The target is a putative pterin-4-alpha-carbinolamine dehydratase from bacteria. Its binding site combines the edge of a strand, neighbouring loops and the faces of nearby helices, with charged residues around a hydrophobic patch.

The target sequence: MATPVVLSNDDIANRLGVNSQWELKDNKLYRRLMFEDFIHAFGFMAQIAMVAEKINHHPEWANVYRTVDIYLTTHDAGGVSEKDFELLAKIEQLIGQP

The starting binder, a nanobody of 124 residues: EVQLLESGGGEVQPGGSLRLSCAASGFTISSYYTSWYRQAPGKQREWVSYINPRGQTLYAESVKGRFTISRDNAKNTLYLQMSSLRAEDTAVYYCAKSRPTRFILLTEDGFDVWGQGTLVTVKP

Backbone model:
């Protein structure tokens, strides 16, 4: 299978836009989320895990209590690729779900 | 229409006190998380405090012990009592209403209605 193409910093900036809650940090897409409590943080992570498995692309992340730090990168590409933005979009969709 | 309107800002000496008000219309304030945020010139907006529907509160470490969030359900109004004010508290203060989402997200984008802001200036 072909390795995904690494996006340039300009392409990443254009895709994120000026109002994005995500930023480029250490050559990865990064976002910090805070939830009401551990259960809400864990429940969110469980929903993302199901999506990540379905699309076969997984985040680098850590949870401390109600805080979740998420990094998106594509190991095979050595940087941020379209796969990272696909997962980003799914994460944003779940954040906005009623 | 859903609106939030802050008031009570002004100039104050260091160590002084102010009470900010946030009048809500178009929704019941006690049904949502409501928060205070602040933004100093040239800085990003930062979270200050919230109160949830059960009346539970949480504070940013920088204001804990000095600020008290509360609400009056009969007046549909959120308050922030500020005391022991410092120069670093100078900012435009905003109130905000949580999104009705499945996961109770408390970072800035977890809030969908914002007031216009009220300026608090603590003199140097």
């Amino acid at each position: 299978m072909a390795t995904p193409v690494v996006l340039s910093n300009d392409d990443i900036a254009n895709r994120l836009g000026v109002n994005s809650q995500w930023e480029l940090k250490d050559n990865k897409l990064y976002r910090r989320l805070m939830f009401e409590d551990f259960i809400h943080a864990f429940g969110f992570m469980a929903q993302i895990a199901m999506v990540a498995e379905k699309i076969n692309h997984h985040p680098e992340w850590a949870n401390v209590y109600r805080t979740v730090d998420i990094y998106l990168t594509t190991h095979d590409a050595g940087g941020v690729s379209e796969k990272d933005f696909e997962l980003l979009a799914k994460i944003e969709q779940l954040i906005g779900q009623p | 229409e859903v609106q939030l309107l802050e008031s009570g800002g002004g100039e104050v000496q260091p160590g002084g006190s102010l009470r900010l008000s946030c009048a809500a219309s178009g929704f019941t304030i006690s049904s949502y998380y409501t928060s205070w945020y602040r933004q100093a010139p040239g800085k990003q907006r930062e979270w200050v405090s919230y109160i949830n529907p059960r009346g539970q509160t949480l504070y940013a470490e920088s204001v804990k012990g000095r600020f008290t969030i509360s609400r009056d359900n009969a007046k549909n109004t959120l308050y922030l009592q500020m005391s022991s004010l410092r120069a670093e508290d100078t900012a435009v203060y905003y109130c905000a209403k949580s999104r009705p989402t499945r996961f109770i997200l408390l970072t800035e984008d977890g809030f969908d209605v914002w007031g216009q802001g009220t300026l608090v200036t603590v003199k140097p």

Residues are numbered sequentially along each chain, without an antibody numbering scheme. All structures and binding outcomes here are computed predictions, and none comes from an experiment.

The nanobody engages mainly through its third binding loop, CDR3, with help from CDR1 and CDR2. Each candidate is made from the baseline, the best design so far, and compared with it.

## Candidate 1

Is T101H/R102V/L105I worth making? Probably not, since binding is predicted to fall. In the baseline, binder Thr101 rests against target Gly96, binder Arg102 hydrogen-bonds to target Gln97, and binder Leu105 lies against target Leu33 and Phe35. The candidate cannot be placed reliably on the target, so we cannot tell which replacement does the damage.

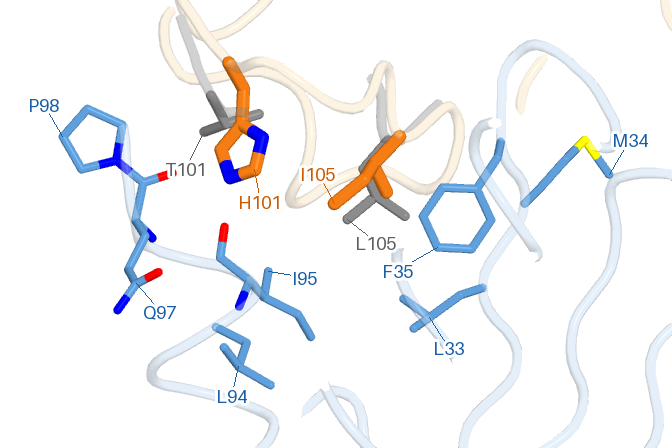
L105I and T101H near target Leu33, Phe35 and Gln97, with old side chains in gray, new ones in orange and target residues in blue. Each close-up shows one of several predicted models, with close polar atoms joined by dashes; some don't hold up in repeat predictions, and the text doesn't count them.

## Candidate 2

True or false: with Q56R, the nanobody binds less well than the baseline? True, according to the prediction. Gln56, in the binder's CDR2, has no lasting contact with the target, and the arginine version finds no convincing bound position. The contacts do not explain this loss.

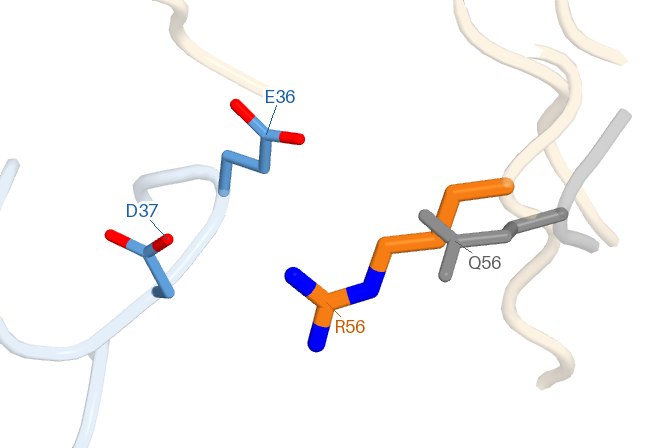
Q56R beside target Glu36 and Asp37.

## Candidate 3

Is T101V/R102G going to bind the target worse? Yes, weaker binding is expected. Valine removes the hydroxyl of binder Thr101, which sits against target Gly96, while glycine removes the side chain of binder Arg102, a hydrogen-bond partner of target Gln97. Lost polar contact or a looser loop might be responsible, but there is no dependable model of the new complex to check.

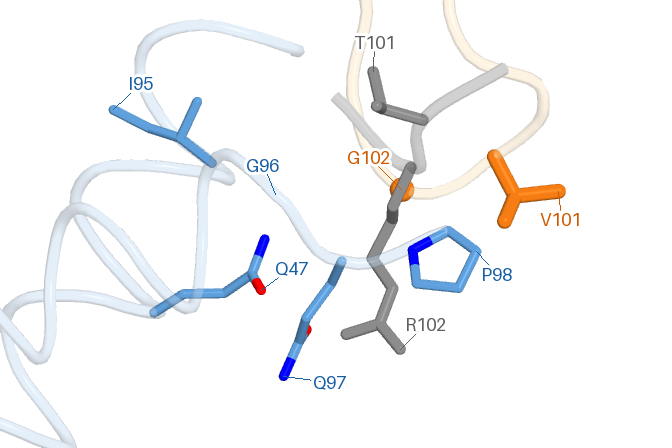
T101V and R102G with target Gln47, Gly96, Gln97 and Pro98.

## Candidate 4

Would Y33E hurt the binder's grip? No, predicted binding holds about steady. Tyr33 in the binder's CDR1 leans on target Glu36 and hydrogen-bonds to it, whereas glutamate puts a negative charge beside that acid. Meanwhile, binder Tyr50 and Asn52 gain hydrogen bonds to target Glu36, and binder Trp47 meets target Met34, which may offset the repulsion. With no advantage, the replacement is not kept.

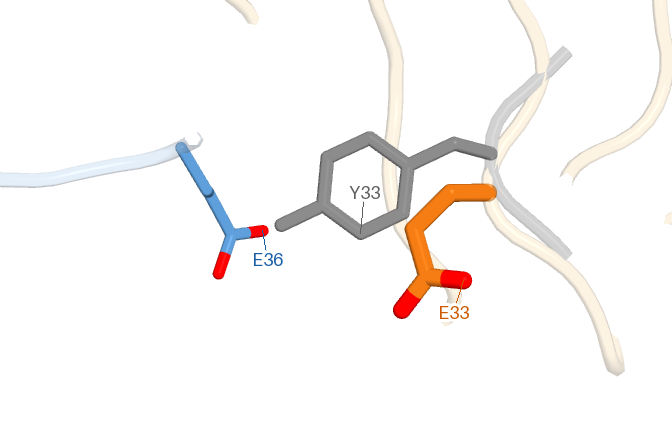
Y33E next to target Glu36.

## Candidate 5

How should L106V/T107R/D109S compare with the baseline? Its binding is predicted to be impaired. Binder Leu106 and Thr107 run along target Leu33, Met34 and Phe35, with a backbone hydrogen bond to the methionine, and binder Asp109 forms a salt bridge with target Arg31. No trustworthy complex emerges for the candidate. Adding a positive charge while removing a negative one may be unwelcome near that arginine.

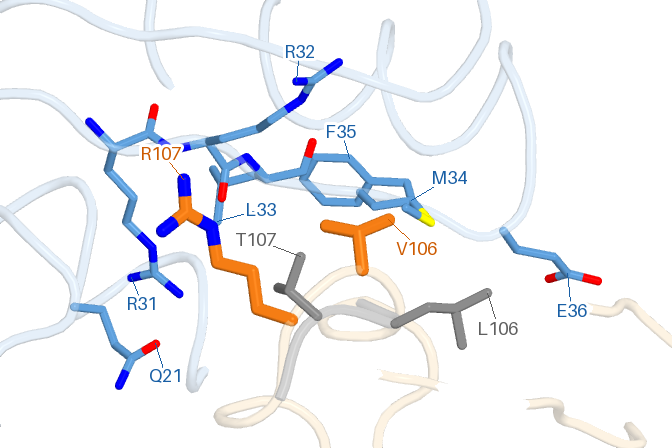
T107R and L106V, laid onto the earlier design's pose, with target Arg31, Leu33, Met34 and Phe35.

## Candidate 6

If you tried F103L/I104P, what would you anticipate? The prediction is a decline, with the binder's placement left uncertain. Binder Phe103 nestles among target Phe35, Gly43, Phe44 and Gln47, a space leucine may fill less well. Binder Ile104 pairs its backbone with that of target Glu36, and proline, rigid and lacking an amide hydrogen, generally suits such pairing poorly. Either replacement could account for the result.

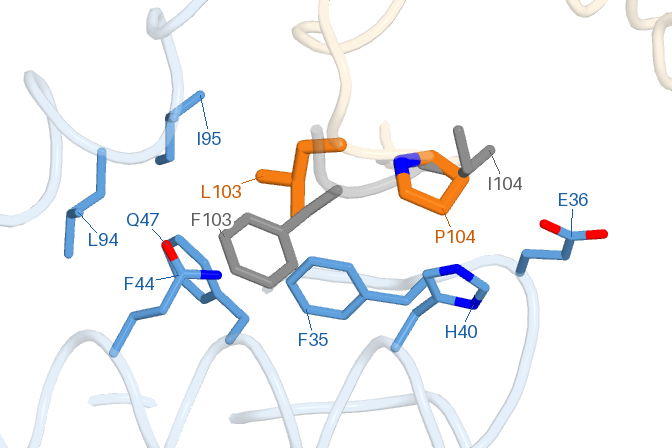
F103L and I104P among target Phe35, Glu36, His40 and Phe44.

## Candidate 7

Is there anything to gain from L58Q/L105W/L106Y? Probably not, as modelled binding drops. Binder Leu58 only grazes target Arg66, but binder Leu105 and Leu106 lie closely along the target from Leu33 to Phe35. Large aromatic rings may crowd that stretch, although the candidate yields no clear bound structure to confirm it.

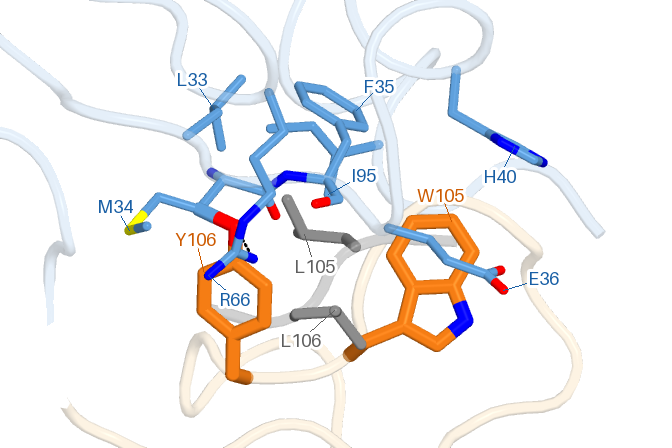
L105W and L106Y along target Leu33, Met34 and Phe35.

## Candidate 8

Is it true that R102P leaves the nanobody binding less well than the baseline? It is, in the computed comparison. Binder Arg102 hydrogen-bonds to target Gln97, including backbone to backbone, and with proline there the binder has no well-defined position. Proline removes hydrogen-bond donors and restricts the backbone, so the cost may lie in loop shape as much as in the missing arginine.

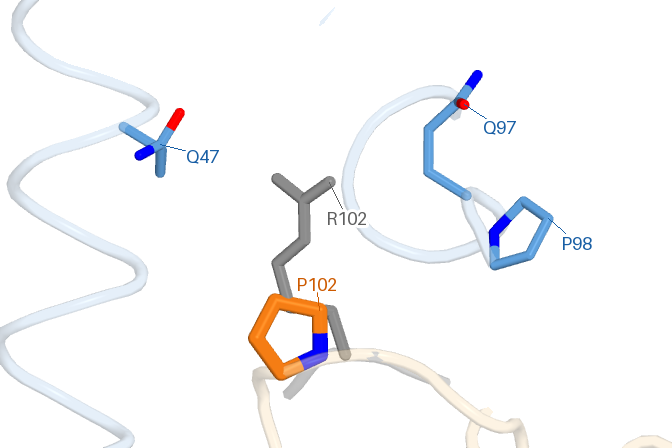
R102P with target Gln47, Gln97 and Pro98.

## Candidate 9

Will D109Y bind worse? No, it is expected to bind about equally. Binder Asp109 forms a salt bridge with target Arg31 but also sits near the like charge of target Glu92. Tyrosine gives up both the attraction and the repulsion while staying against target Gln21, so the effects plausibly cancel. The baseline keeps its aspartate.

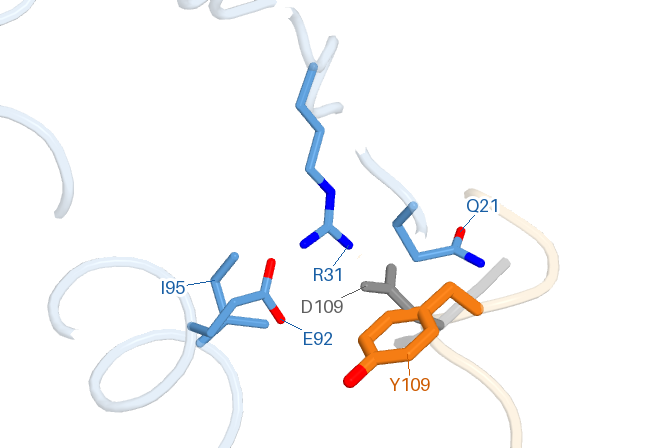
D109Y among target Gln21, Arg31, Glu92 and Ile95.

## Candidate 10

Would R102T/F103L/I104T loosen the binder's hold? Yes, it is predicted to weaken binding. This run of CDR3 normally bonds to target Gln97 and Glu36, with the ring of binder Phe103 set between them against target Phe35 and Phe44. Losing the ring is a reasonable suspect, but the replacements come together and the new contacts cannot be established.

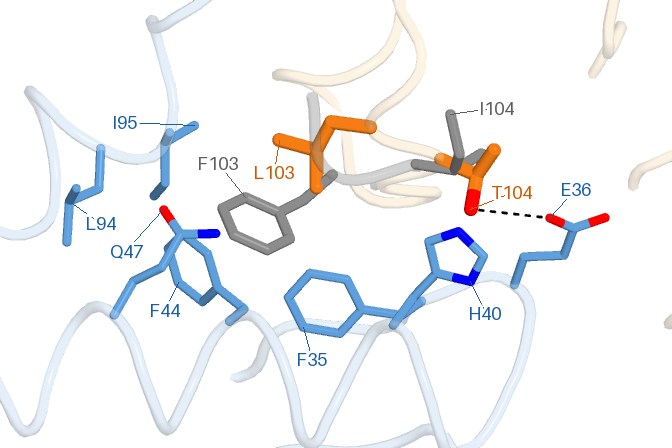
F103L and I104T near target Phe35, Glu36, Phe44 and Gln47.

## Candidate 11

Where does R102L/L105D/D109L stand relative to the baseline? Its predicted binding is poorer, and no credible bound arrangement appears. The leucines cannot reproduce the polar side-chain chemistry of binder Arg102 and Asp109, which face target Gln97 and Arg31 respectively. Aspartate also brings a charge to where binder Leu105 meets target Leu33 and Phe35, and burying a charge against such oily groups is usually costly.

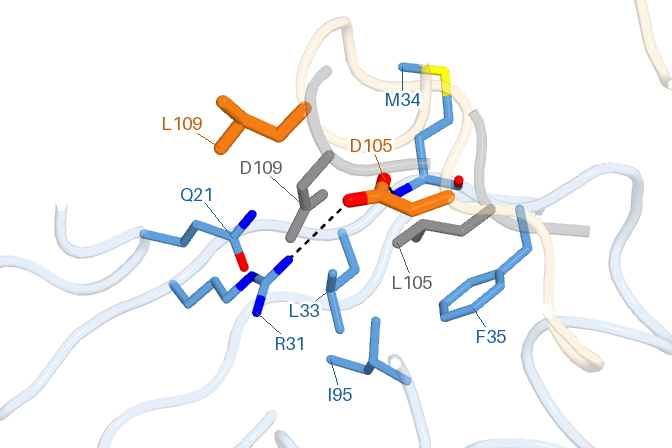
L105D and D109L with target Arg31, Leu33 and Phe35.

## Candidate 12

What would you expect from R102V/L106Y? A decline in computed binding. Binder Arg102 and Leu106 make backbone hydrogen bonds to target Gln97 and Met34 respectively. A branched valine or a bulkier tyrosine might disturb that alignment, but the modelled complex is too uncertain to say. The starting design remains the baseline.

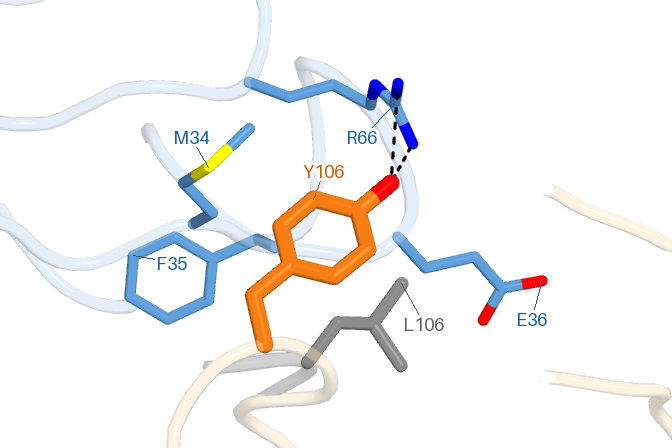
L106Y beside target Met34, Phe35, Glu36 and Arg66.

## Candidate 13

Is Q56R/L58D/I104G worth a try? Probably yes, because a gain in binding is predicted. Binder Arg56 forms salt bridges with target Glu36 and Asp37, where glutamine had no stable partner. Binder Asp58 turns a glancing contact with target Arg66 into a salt bridge. Binder Gly104 loses the isoleucine's packing against target Glu36 and His40 but keeps the backbone bond to the glutamate. Elsewhere, binder Trp47, Asn52 and Leu105 gain contacts with target Met34, Glu36 and Ile95 respectively.

Matching charges plausibly help, yet Q56R alone ranks worse, so its effect seems to depend on its company. All three replacements pass into the new baseline.

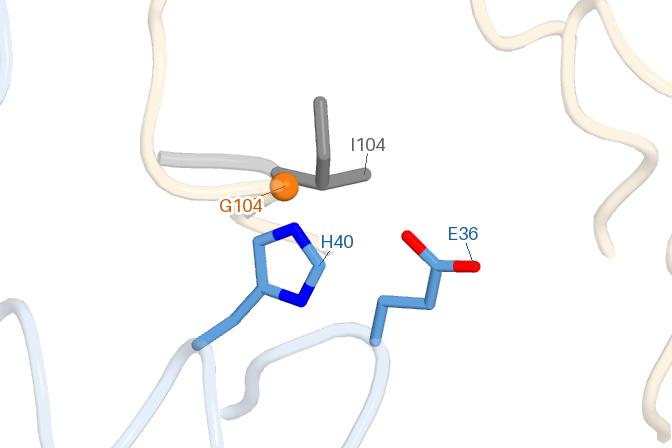
I104G next to target Glu36 and His40.

## Candidate 14

True or false: N52H/F103W/L105W no longer binds as well as the baseline? True, and the predicted loss is large. Binder Asn52 hydrogen-bonds to target Glu36, while binder Phe103 and Leu105 cover the patch around target Phe35. Tryptophans may be too big for that space, and histidine may disrupt the hydrogen bond. Without a reliable structure, we cannot separate these possibilities.

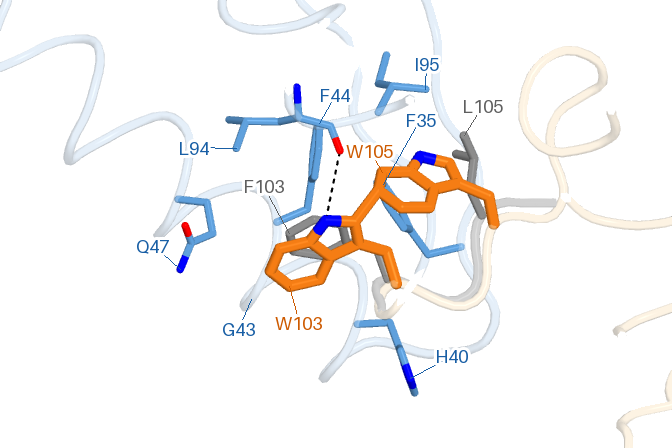
F103W and L105W among target Phe35, Phe44, Leu94 and Ile95.

## Candidate 15

Is R102H going to bind worse? No, the prediction puts it about level. In this baseline, binder Arg102 only brushes target His40, Gln47, Gln97 and Pro98, so perhaps little is lost when histidine makes no persistent contact. Binder Thr101 gains contact with target Pro98, while binder Phe103 slips away from target Phe35. Arginine stays in the baseline.

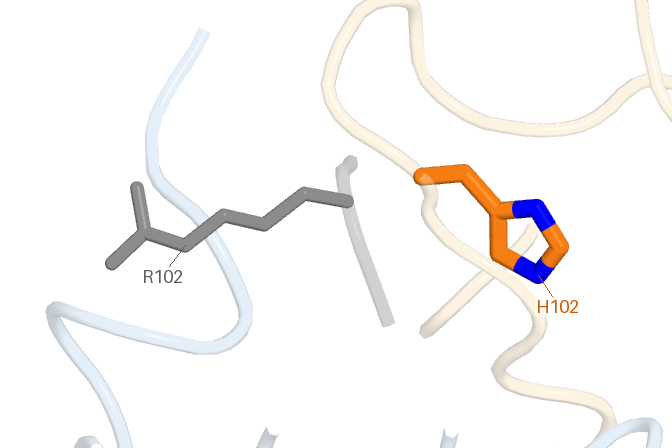
R102H, with the old binder laid onto the new pose and no target residue close enough to draw.

## Candidate 16

Would P100E hurt the grip on the target? No, it is expected to improve it. Binder Pro100 scarcely reaches target Gln97 and Pro98, whereas glutamate settles against the latter. Binder Arg56 also gains packing against target Asp37. No new salt bridge appears, so longer reach or a freer backbone may matter more than the charge. The replacement is carried forward.

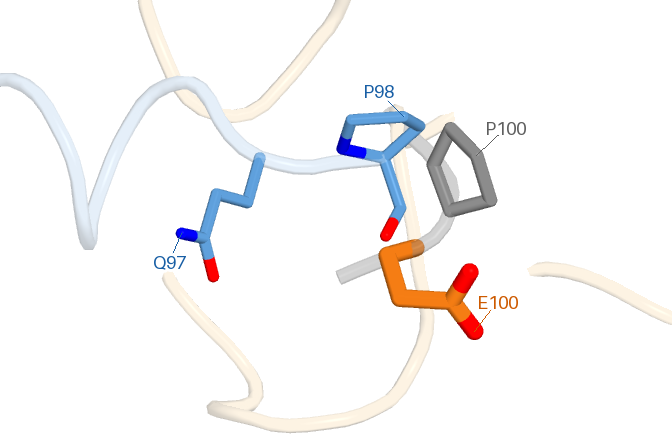
P100E beside target Gln97 and Pro98.

## Candidate 17

What is the outlook for L106I/D109Q against the baseline? Binding is predicted to be impaired. Binder Ile106 keeps the backbone bond to target Met34 but loses the leucine's contact with target Glu36. Binder Gln109 trades the salt bridge with target Arg31 for hydrogen bonds to target Arg31 and Glu92, plus added packing.

Farther away, binder Phe103 gains contact with target Gly43, but binder Trp47, Tyr50 and Arg56 lose interactions with target Arg66, Glu36 and Asp37 respectively. The scattered losses may outweigh the gains, a reason to inspect the whole interface. Neither replacement is kept.

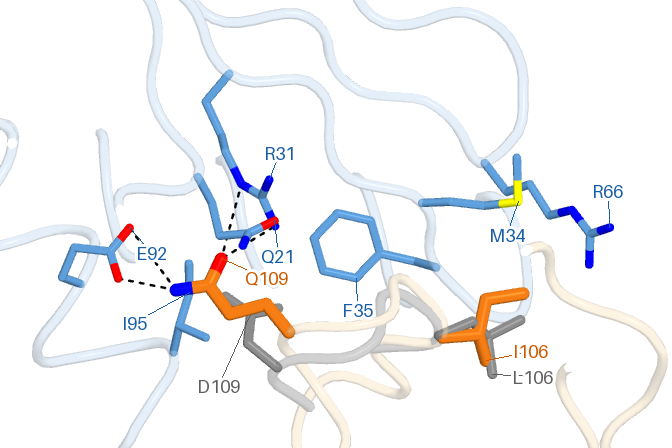
L106I and D109Q with target Arg31, Met34, Phe35 and Glu92.

## Candidate 18

If you made R54G/R102P/G104V, what would follow? A steep decline in predicted binding, with no settled placement on the target. In the baseline, binder Arg54 has no regular target partner, binder Arg102 makes only light contact, and binder Gly104 bonds to the backbone of target Glu36. R102P is also unfavorable alone in the starting design, which makes it a suspect, though all three replacements could alter loop shape.

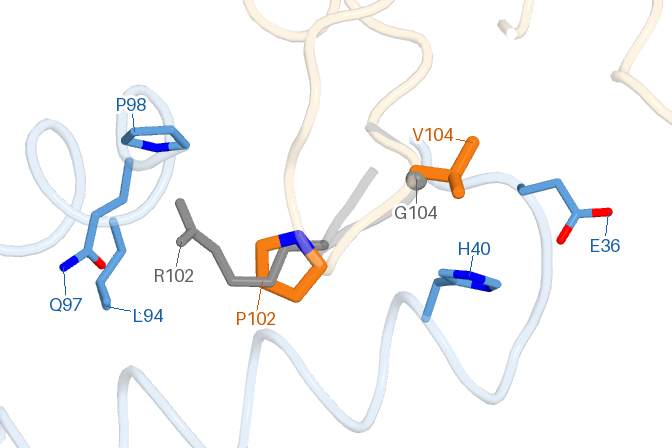
G104V and R102P near target Glu36, His40 and Gln97.

## Candidate 19

Is S98L/F111V worth making? Very likely, since a large gain in binding is predicted. Neither of these CDR3 positions holds a contact with the target before or after. Instead, binder Arg102 regains its backbone bond to target Gln97 and rests against it, and binder Phe103 meets target His40. Binder Tyr50 and Asn52 give up hydrogen bonds to target Glu36, and binder Arg56 loses its packing against target Asp37.

The replacements may reshape CDR3 from within, although the contacts do not show how, or which one matters more. Both are kept.

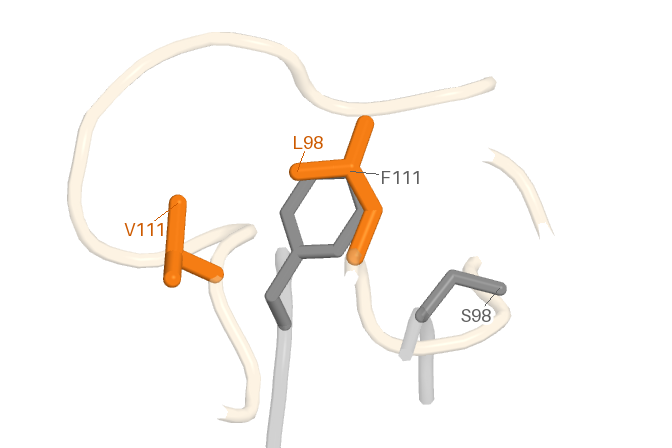
S98L and F111V, with no target residue near enough to be drawn.

## What the target wants

The best design overall is candidate 19, which carries Q56R/L58D/S98L/P100E/I104G/F111V. It is predicted to bind far better than the start, and its interface is modelled with confidence.

Its sequence: EVQLLESGGGEVQPGGSLRLSCAASGFTISSYYTSWYRQAPGKQREWVSYINPRGRTDYAESVKGRFTISRDNAKNTLYLQMSSLRAEDTAVYYCAKLRETRFGLLTEDGVDVWGQGTLVTVKP

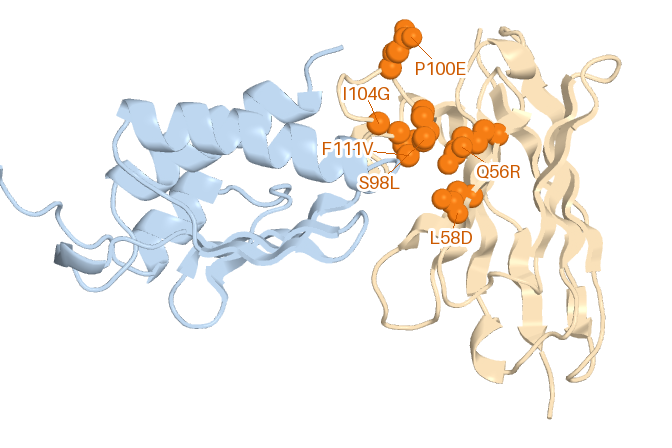
The whole final complex, with the target in pale blue, the binder in pale orange and side chains that differ from the start as orange spheres.

The predictions favor a CDR3 that pairs backbone to backbone with the target, with binder positions 102, 104 and 106 meeting target Gln97, Glu36 and Met34 respectively. Glycine suffices at 104 in the combination tested, and histidine is tolerated at 102 when that residue is only lightly engaged. The hydrophobic centre is binder Phe103, set between target Phe35 and the helices, supported by binder Leu105 and Leu106. Every candidate that alters one of these three ranks lower, though always with other replacements present.

Around that centre, the favored design offers polar partners: binder Tyr33 and Tyr50 for target Glu36, binder Asp58 for target Tyr65 and Arg66, and binder Thr107 and Asp109 for target Arg31. Binder positions 33 and 109 each tolerate a very different side chain. The role of binder Arg56 is less certain, as its salt bridges are absent from the final interface. Positions with little or no contact count too, with binder Glu100 and the Leu98 and Val111 pair both favored.

The predictions argue against proline at binder position 102. Less directly, they also discourage proline at 104, a charge at 105, and larger aromatic rings at 103, 105 or 106, where they favor keeping the phenylalanine and the two leucines.